A minibinder against an ECF sigma factor from Actinoplanes

The target was an RNA polymerase sigma-70 factor of the ECF subfamily from Actinoplanes, or possibly one domain of it. Its site combined hydrophobic and arginine-rich helical surfaces with an adjoining loop.

Target sequence: MTSEEHFRRLHDAAYTDLMRFVRRRVPDDEVDDIVSTVFMIAWRRLGELPGDAVPWLFGVARNVMAAQSRTRNRHAVVDVRMVSDDRAPGVVARIDLVRAWWTLSAADHEVLALVAFDGLTDTQAATVLGCRPTTYRMRLSRARRRLRDAMSQPAPRPAPSWSPA

Starting binder, 82 residues: MRERARRTFDRLWDELVEGFYREHPNLEESSENLMALVVYLLLAERTEELKAEADPEDREFVEREAAKFSERYRDFRRRRHR

The binder met the site mainly through its second helix, with support from its third. Every structure and outcome here was a model's prediction, not a laboratory measurement.

The first variant, p.Leu37Tyr, replaced a second-helix leucine that packed against target Met82, Leu97, Trp101 and Leu147. It was predicted to be severely damaging, and the starting binder remained the working design. No reliable pose emerged. This hydrophobic pocket probably could not accommodate a larger ring with a polar hydroxyl.

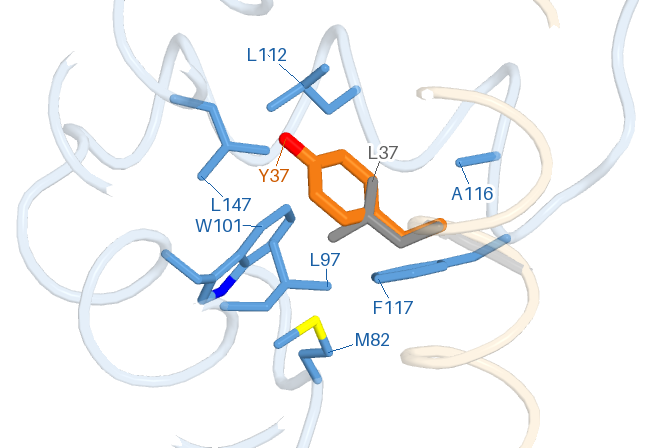
The p.Leu37Tyr variant overlaid on the earlier pose near target Met82, Leu97, Trp101 and Leu147, with the old side chain gray, the new one orange and target residues blue. Only one of the repeated predictions is pictured each time, with dashes for its possible hydrogen bonds; a bond that most other predictions lack is treated as absent in the text.

In the same helix, p.Ala36Gly removed a methyl group that only grazed target Ala116. By the model, this variant was less likely to bind, and it was dropped. Binder Leu37 gained packing on Ala116, but binder Arg77 lost its hydrogen bond to the target's Phe117 backbone. Glycine's flexibility may have loosened the helix.

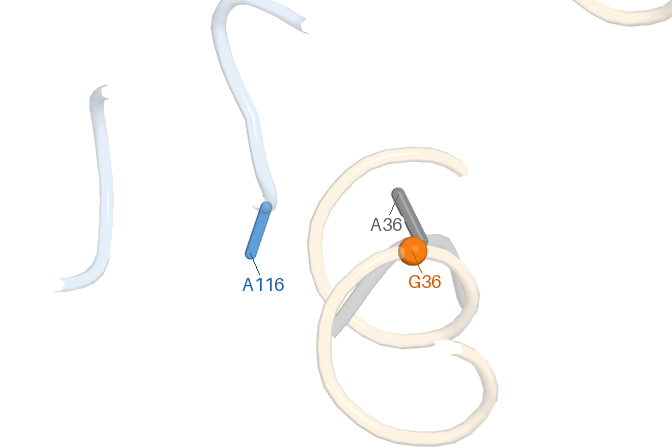
The p.Ala36Gly mutation beside target Ala116.

Next came p.Glu29Lys + p.Ser31Tyr + p.Leu41Gln + p.Arg78Lys. Binder Glu29 had formed salt bridges with target Arg20 and Arg23, and Ser31 had brushed Ala88 and Pro89. Binder Leu41 had packed on Arg144 and Leu147, while Arg78 paired with Asp17. The set was predicted to be highly damaging and was discarded, with no dependable pose. Charge reversal beside arginines and lost hydrophobic packing were plausible causes, but could not be separated.

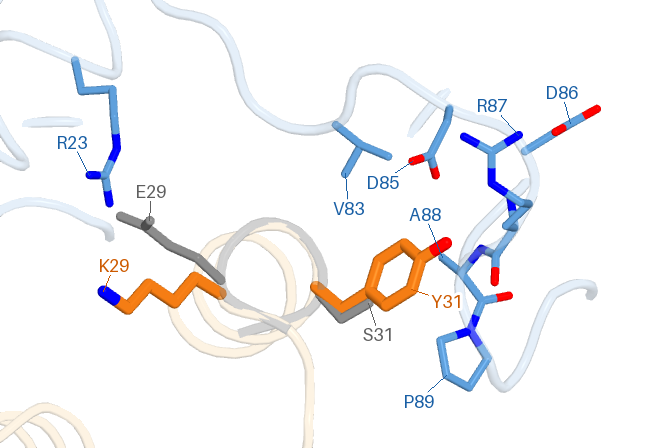
The p.Ser31Tyr and p.Glu29Lys mutations overlaid on the earlier pose near target Arg23, Val83, Asp85 and Pro89.

The mutation p.Glu45Asp shortened a second-helix acid that had no persistent contact with the target. It was predicted to be advantageous and entered the working design. Asp45 formed a salt bridge with target Arg148, suggesting that the shorter side chain held its carboxylate in a better place for pairing.

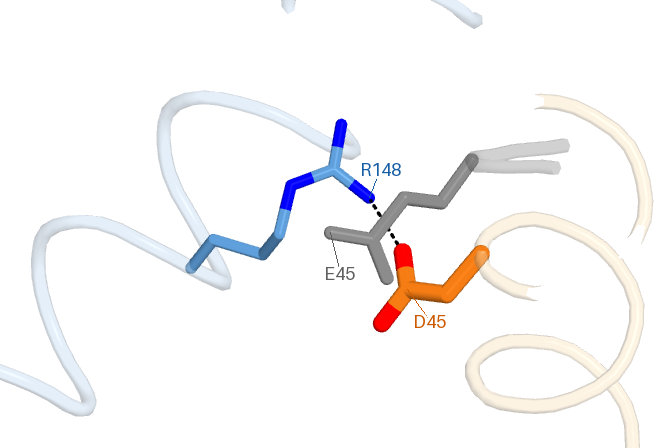
The p.Glu45Asp mutation with target Arg148.

Another variant combined p.Ser30Lys + p.Leu41Arg + p.Glu48Asp + p.Arg82Asp. In the working design, Ser30 lay against target Asp79 and Arg81, sharing a backbone hydrogen bond with the latter, and Leu41 packed on Leu97, Arg144 and Leu147. Binder Glu48 and Arg82 only skimmed target Arg144 and Arg20, respectively. The model judged it far less likely to bind and could not place it confidently, so it was abandoned. New positive charges near target arginines may have contributed.

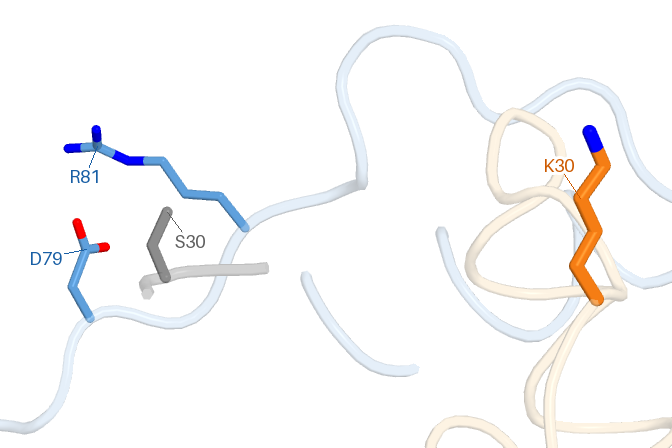
The p.Ser30Lys mutation overlaid on the earlier pose beside target Asp79 and Arg81.

With p.Met35Gln, an amide replaced a second-helix methionine that made no lasting target contact. The resulting binder was more likely to bind, by the model, and became the working design. Gln35 hydrogen-bonded to target Arg94. Glutamine has a reach similar to methionine's, but its carbonyl is a much better acceptor for arginine, which probably explained the gain.

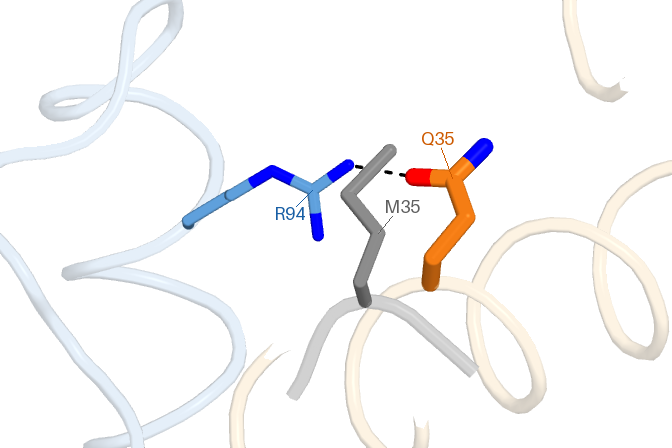
The p.Met35Gln mutation with target Arg94.

In the binder's first helix, p.Phe20Gln removed a ring that packed on that same target Arg94. The prediction was that this was damaging, and phenylalanine stayed. Gln20 made only glancing contact with target Pro89 and Arg94. From this position, a broad aromatic face apparently suited the arginine better than an amide did.

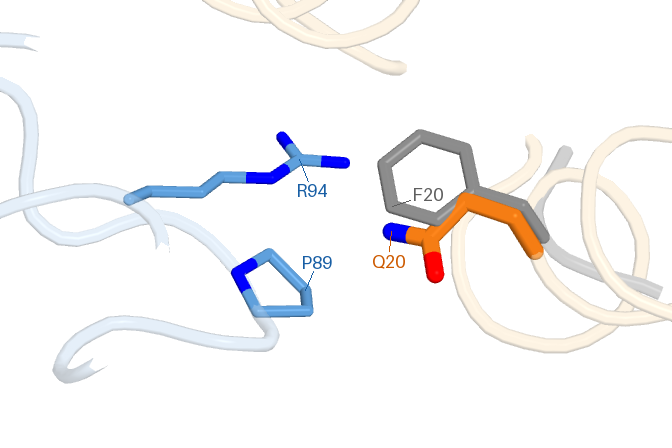
The p.Phe20Gln mutation near target Pro89 and Arg94.

The variant p.Ser30Tyr + p.Ser31Asp + p.Leu37Asp + p.Tyr40Trp altered the second helix. Ser30 had rested on target Val83, Ser31 had grazed Val83 and Arg94, and Leu37 had packed on Leu97, Trp101 and Leu147. Binder Tyr40 had contacted Val115, Ala116, Leu140 and Arg144, also hydrogen-bonding to the last. The combination was predicted to be severely damaging, gave no credible pose and was set aside. Burying aspartate in the hydrophobic pocket was a likely liability, although it was not tested alone.

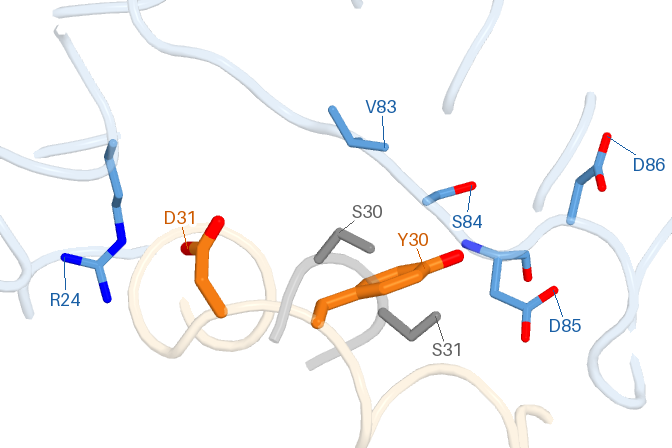
The p.Ser30Tyr and p.Ser31Asp mutations overlaid on the earlier pose near target Arg24 and Val83 through Asp86.

The mutation p.Asn33Asp put a charge on a second-helix residue that packed against target Phe117. By the model, binding became far less likely, so Asn33 was retained. Asp33 still touched Phe117, and gained a salt bridge with target Arg24 and a hydrogen bond to the Val83 backbone. However, the pose shifted, breaking the links from binder Glu29, Gln35 and Arg74 to target Arg23, Arg94 and Gly119, respectively. The new ion pair seemingly came at the expense of the wider fit.

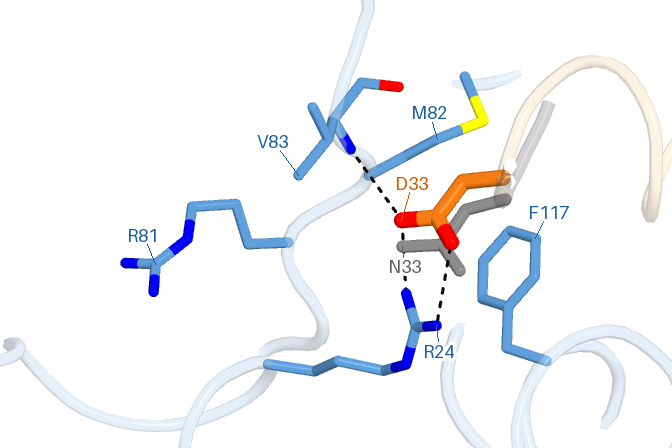
The p.Asn33Asp mutation among target Arg24, Val83 and Phe117.

Then came p.Glu28Asn + p.Ser30Arg + p.Gln35Arg + p.Arg77Lys. The binder's loop residue Glu28 had brushed target Asp85, Ser30 had packed on Val83, and Gln35 had bonded to Arg94. Third-helix Arg77, though close to target Arg24, had hydrogen-bonded to the backbone of Ala116 and Phe117. This variant was predicted to be strongly damaging and was not kept. Asn28 and Arg35 found no stable partners, Arg30 packed on target Val83 and Ser84 but approached Arg81, and Lys77 lost the backbone bonds. Repulsion and lost hydrogen bonds probably acted together.

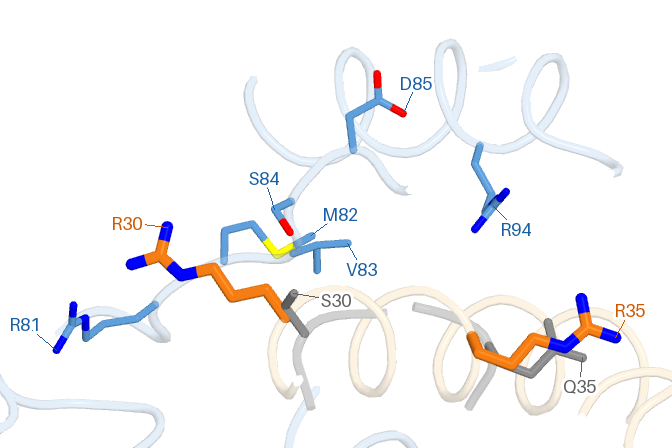
The p.Ser30Arg and p.Gln35Arg mutations near target Arg81, Val83, Ser84 and Arg94.

With p.Leu37Val, the side chain packed against target Leu97, Trp101 and Leu147 became smaller while staying hydrophobic. The model rated the variant much less likely to bind and found no convincing pose, so leucine remained. Valine probably reached too little of the pocket, and its branching near the backbone also suits helices less well. Together with the tyrosine result, this suggested a narrow requirement for shape.

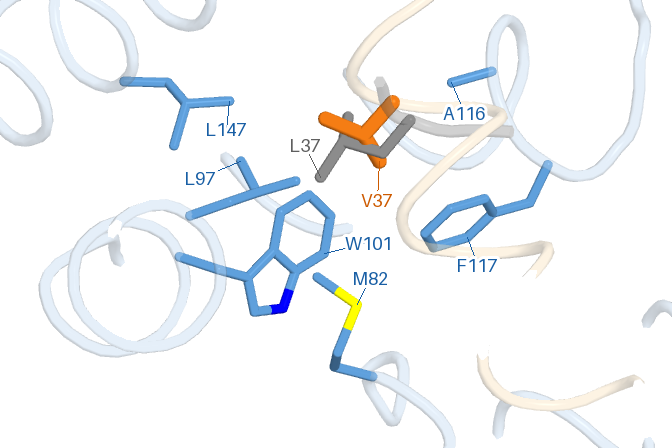
The p.Leu37Val variant overlaid on the earlier pose near target Leu97, Trp101 and Leu147.

In p.Glu29Asp + p.Asn33Phe + p.Ala36Gln + p.Glu48Asp, the replaced acids had paired with target Arg23 and Arg144, respectively, while binder Asn33 had packed on Phe117 and Ala36 had grazed Ala116. A heavily damaging effect was predicted, and the working design stood. Asp29 lost its salt bridge, whereas Asp48 kept its own. Phe33 lay against target Arg24 and Met82, and Gln36 took up contact with Phe117. Reduced reach at 29 or added bulk at 33 and 36 could have been responsible.

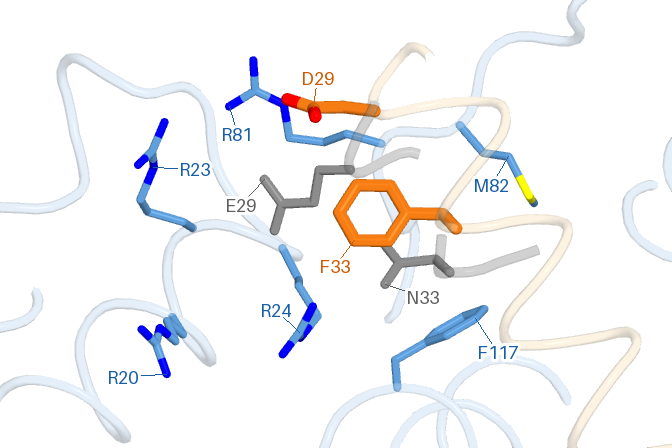
The p.Asn33Phe and p.Glu29Asp mutations near target Arg23, Arg24, Met82 and Phe117.

The next variant carried p.His24Gln + p.Asn33Met + p.Leu34Val + p.Glu48Asp. The binder's loop residue His24 had packed on target Pro89, Asn33 on Phe117, and Leu34 on Met82, Arg94, Leu97 and Val98, while Glu48 paired with Arg144. The set was predicted to be advantageous and was carried forward whole. Met33 spanned target Arg24 and Phe117, Val34 kept the leucine's partners except Leu97, and Gln24 only brushed Ala88 and Pro89. Binder Asp48 and Asp45 both paired with target Arg144, and Leu37 gained Phe117, while Tyr40, Leu41 and Arg77 each gave up an interaction. Those surrounding changes had also appeared in the preceding variant, so could not alone explain the gain. Methionine's flexible fit may have helped, but no mutation was isolated.

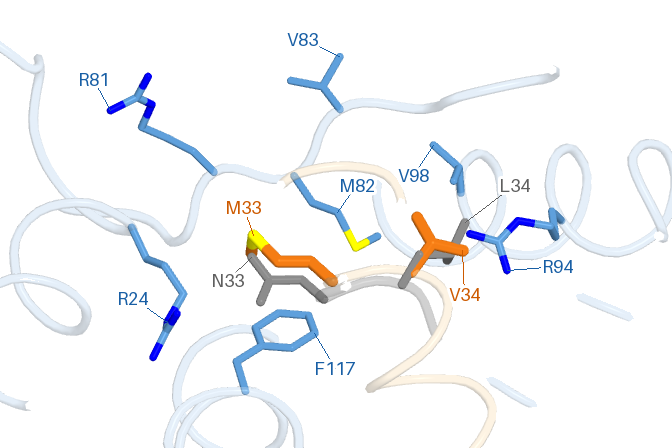
The p.Leu34Val and p.Asn33Met mutations among target Arg24, Met82, Arg94, Val98 and Phe117.

The mutation p.Glu28Ile removed a binder loop charge that sat near the similarly charged target Asp85. The variant was far less likely to bind, by the model, and was rejected. Ile28 packed on Asp85, but binder Glu29 lost its salt bridge to Arg23, Val34 its packing on Val98, and Gln35 its bond to Arg94. Isoleucine may have reshaped the loop leading into the second helix, outweighing any relief of repulsion.

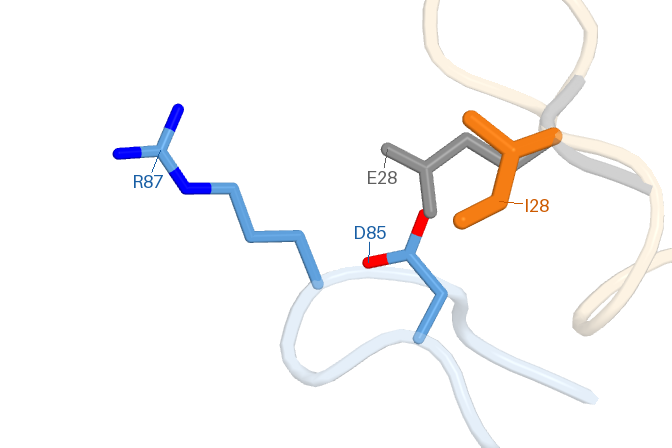
The p.Glu28Ile mutation near target Asp85 and Arg87.

With p.Met33Tyr, a ring replaced the binder methionine lying on target Arg24 and Phe117. This was predicted to be severely damaging, and methionine was kept. Tyr33 held those contacts and added target Met82, and binder Arg77 regained its bond to the Ala116 backbone. Yet binder Val34, Leu37 and His81 lost packing on target Val98, Phe117 and Arg20, respectively, and binder Arg78 came near that arginine. The rigid ring probably displaced its neighbors, consistent with the earlier Phe33 variant.

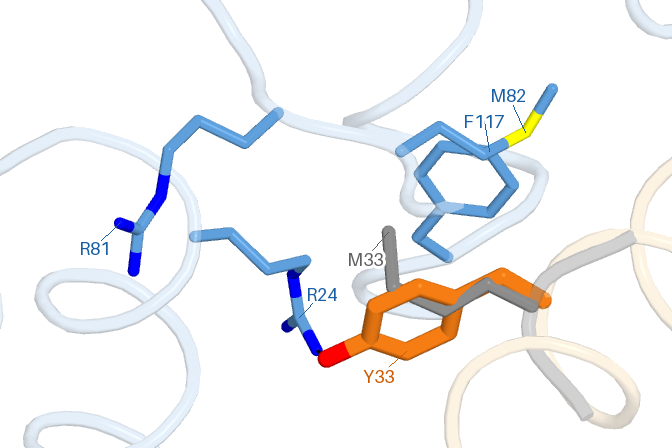
The p.Met33Tyr mutation among target Arg24, Met82 and Phe117.

The best design overall carried p.His24Gln + p.Asn33Met + p.Leu34Val + p.Gln35 in place of methionine, together with p.Glu45Asp + p.Glu48Asp. By the model, it was far more likely to bind than the starting design, and its interface was confidently predicted.

Final binder: MRERARRTFDRLWDELVEGFYREQPNLEESSEMVQALVVYLLLADRTDELKAEADPEDREFVEREAAKFSERYRDFRRRRHR

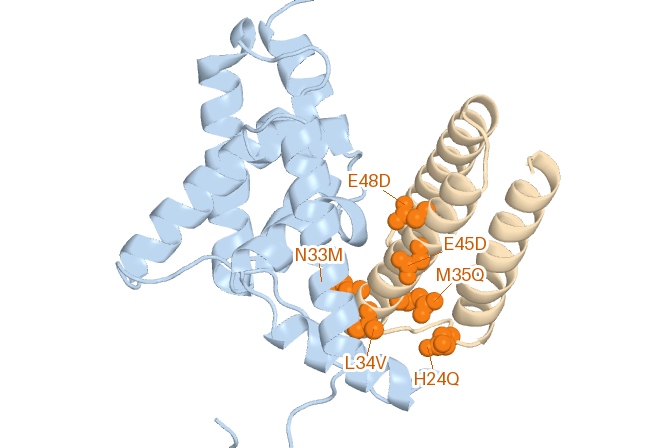
The final complex, with the target pale blue, the binder pale orange and side chains that differ from the start as orange spheres.

For this target, the predictions favored a helix anchored by leucine at binder position 37, against target Leu97, Trp101, Phe117 and Leu147. Hydrophobic support came from Val34, Tyr40 and Leu41, although these positions were never varied alone. Position 33 accommodated flexible, neutral methionine, and position 36 favored alanine over glycine.

Around that core, the predictions favored partners for the target's arginines: binder Phe20 and Gln35 for Arg94, Glu29 for Arg23, Asp45 for Arg144 and Arg148, and an acid at 48 for Arg144. On the third helix, binder Arg77 bonded to the target's Phe117 backbone and Arg78 paired with Asp17. The predictions disfavored tyrosine or valine at 37, aspartate or an aromatic ring at 33, isoleucine at 28 and, on the weaker evidence of combined mutations, new positive charges facing the arginines. A new contact tended to be favored only when the surrounding fit survived it.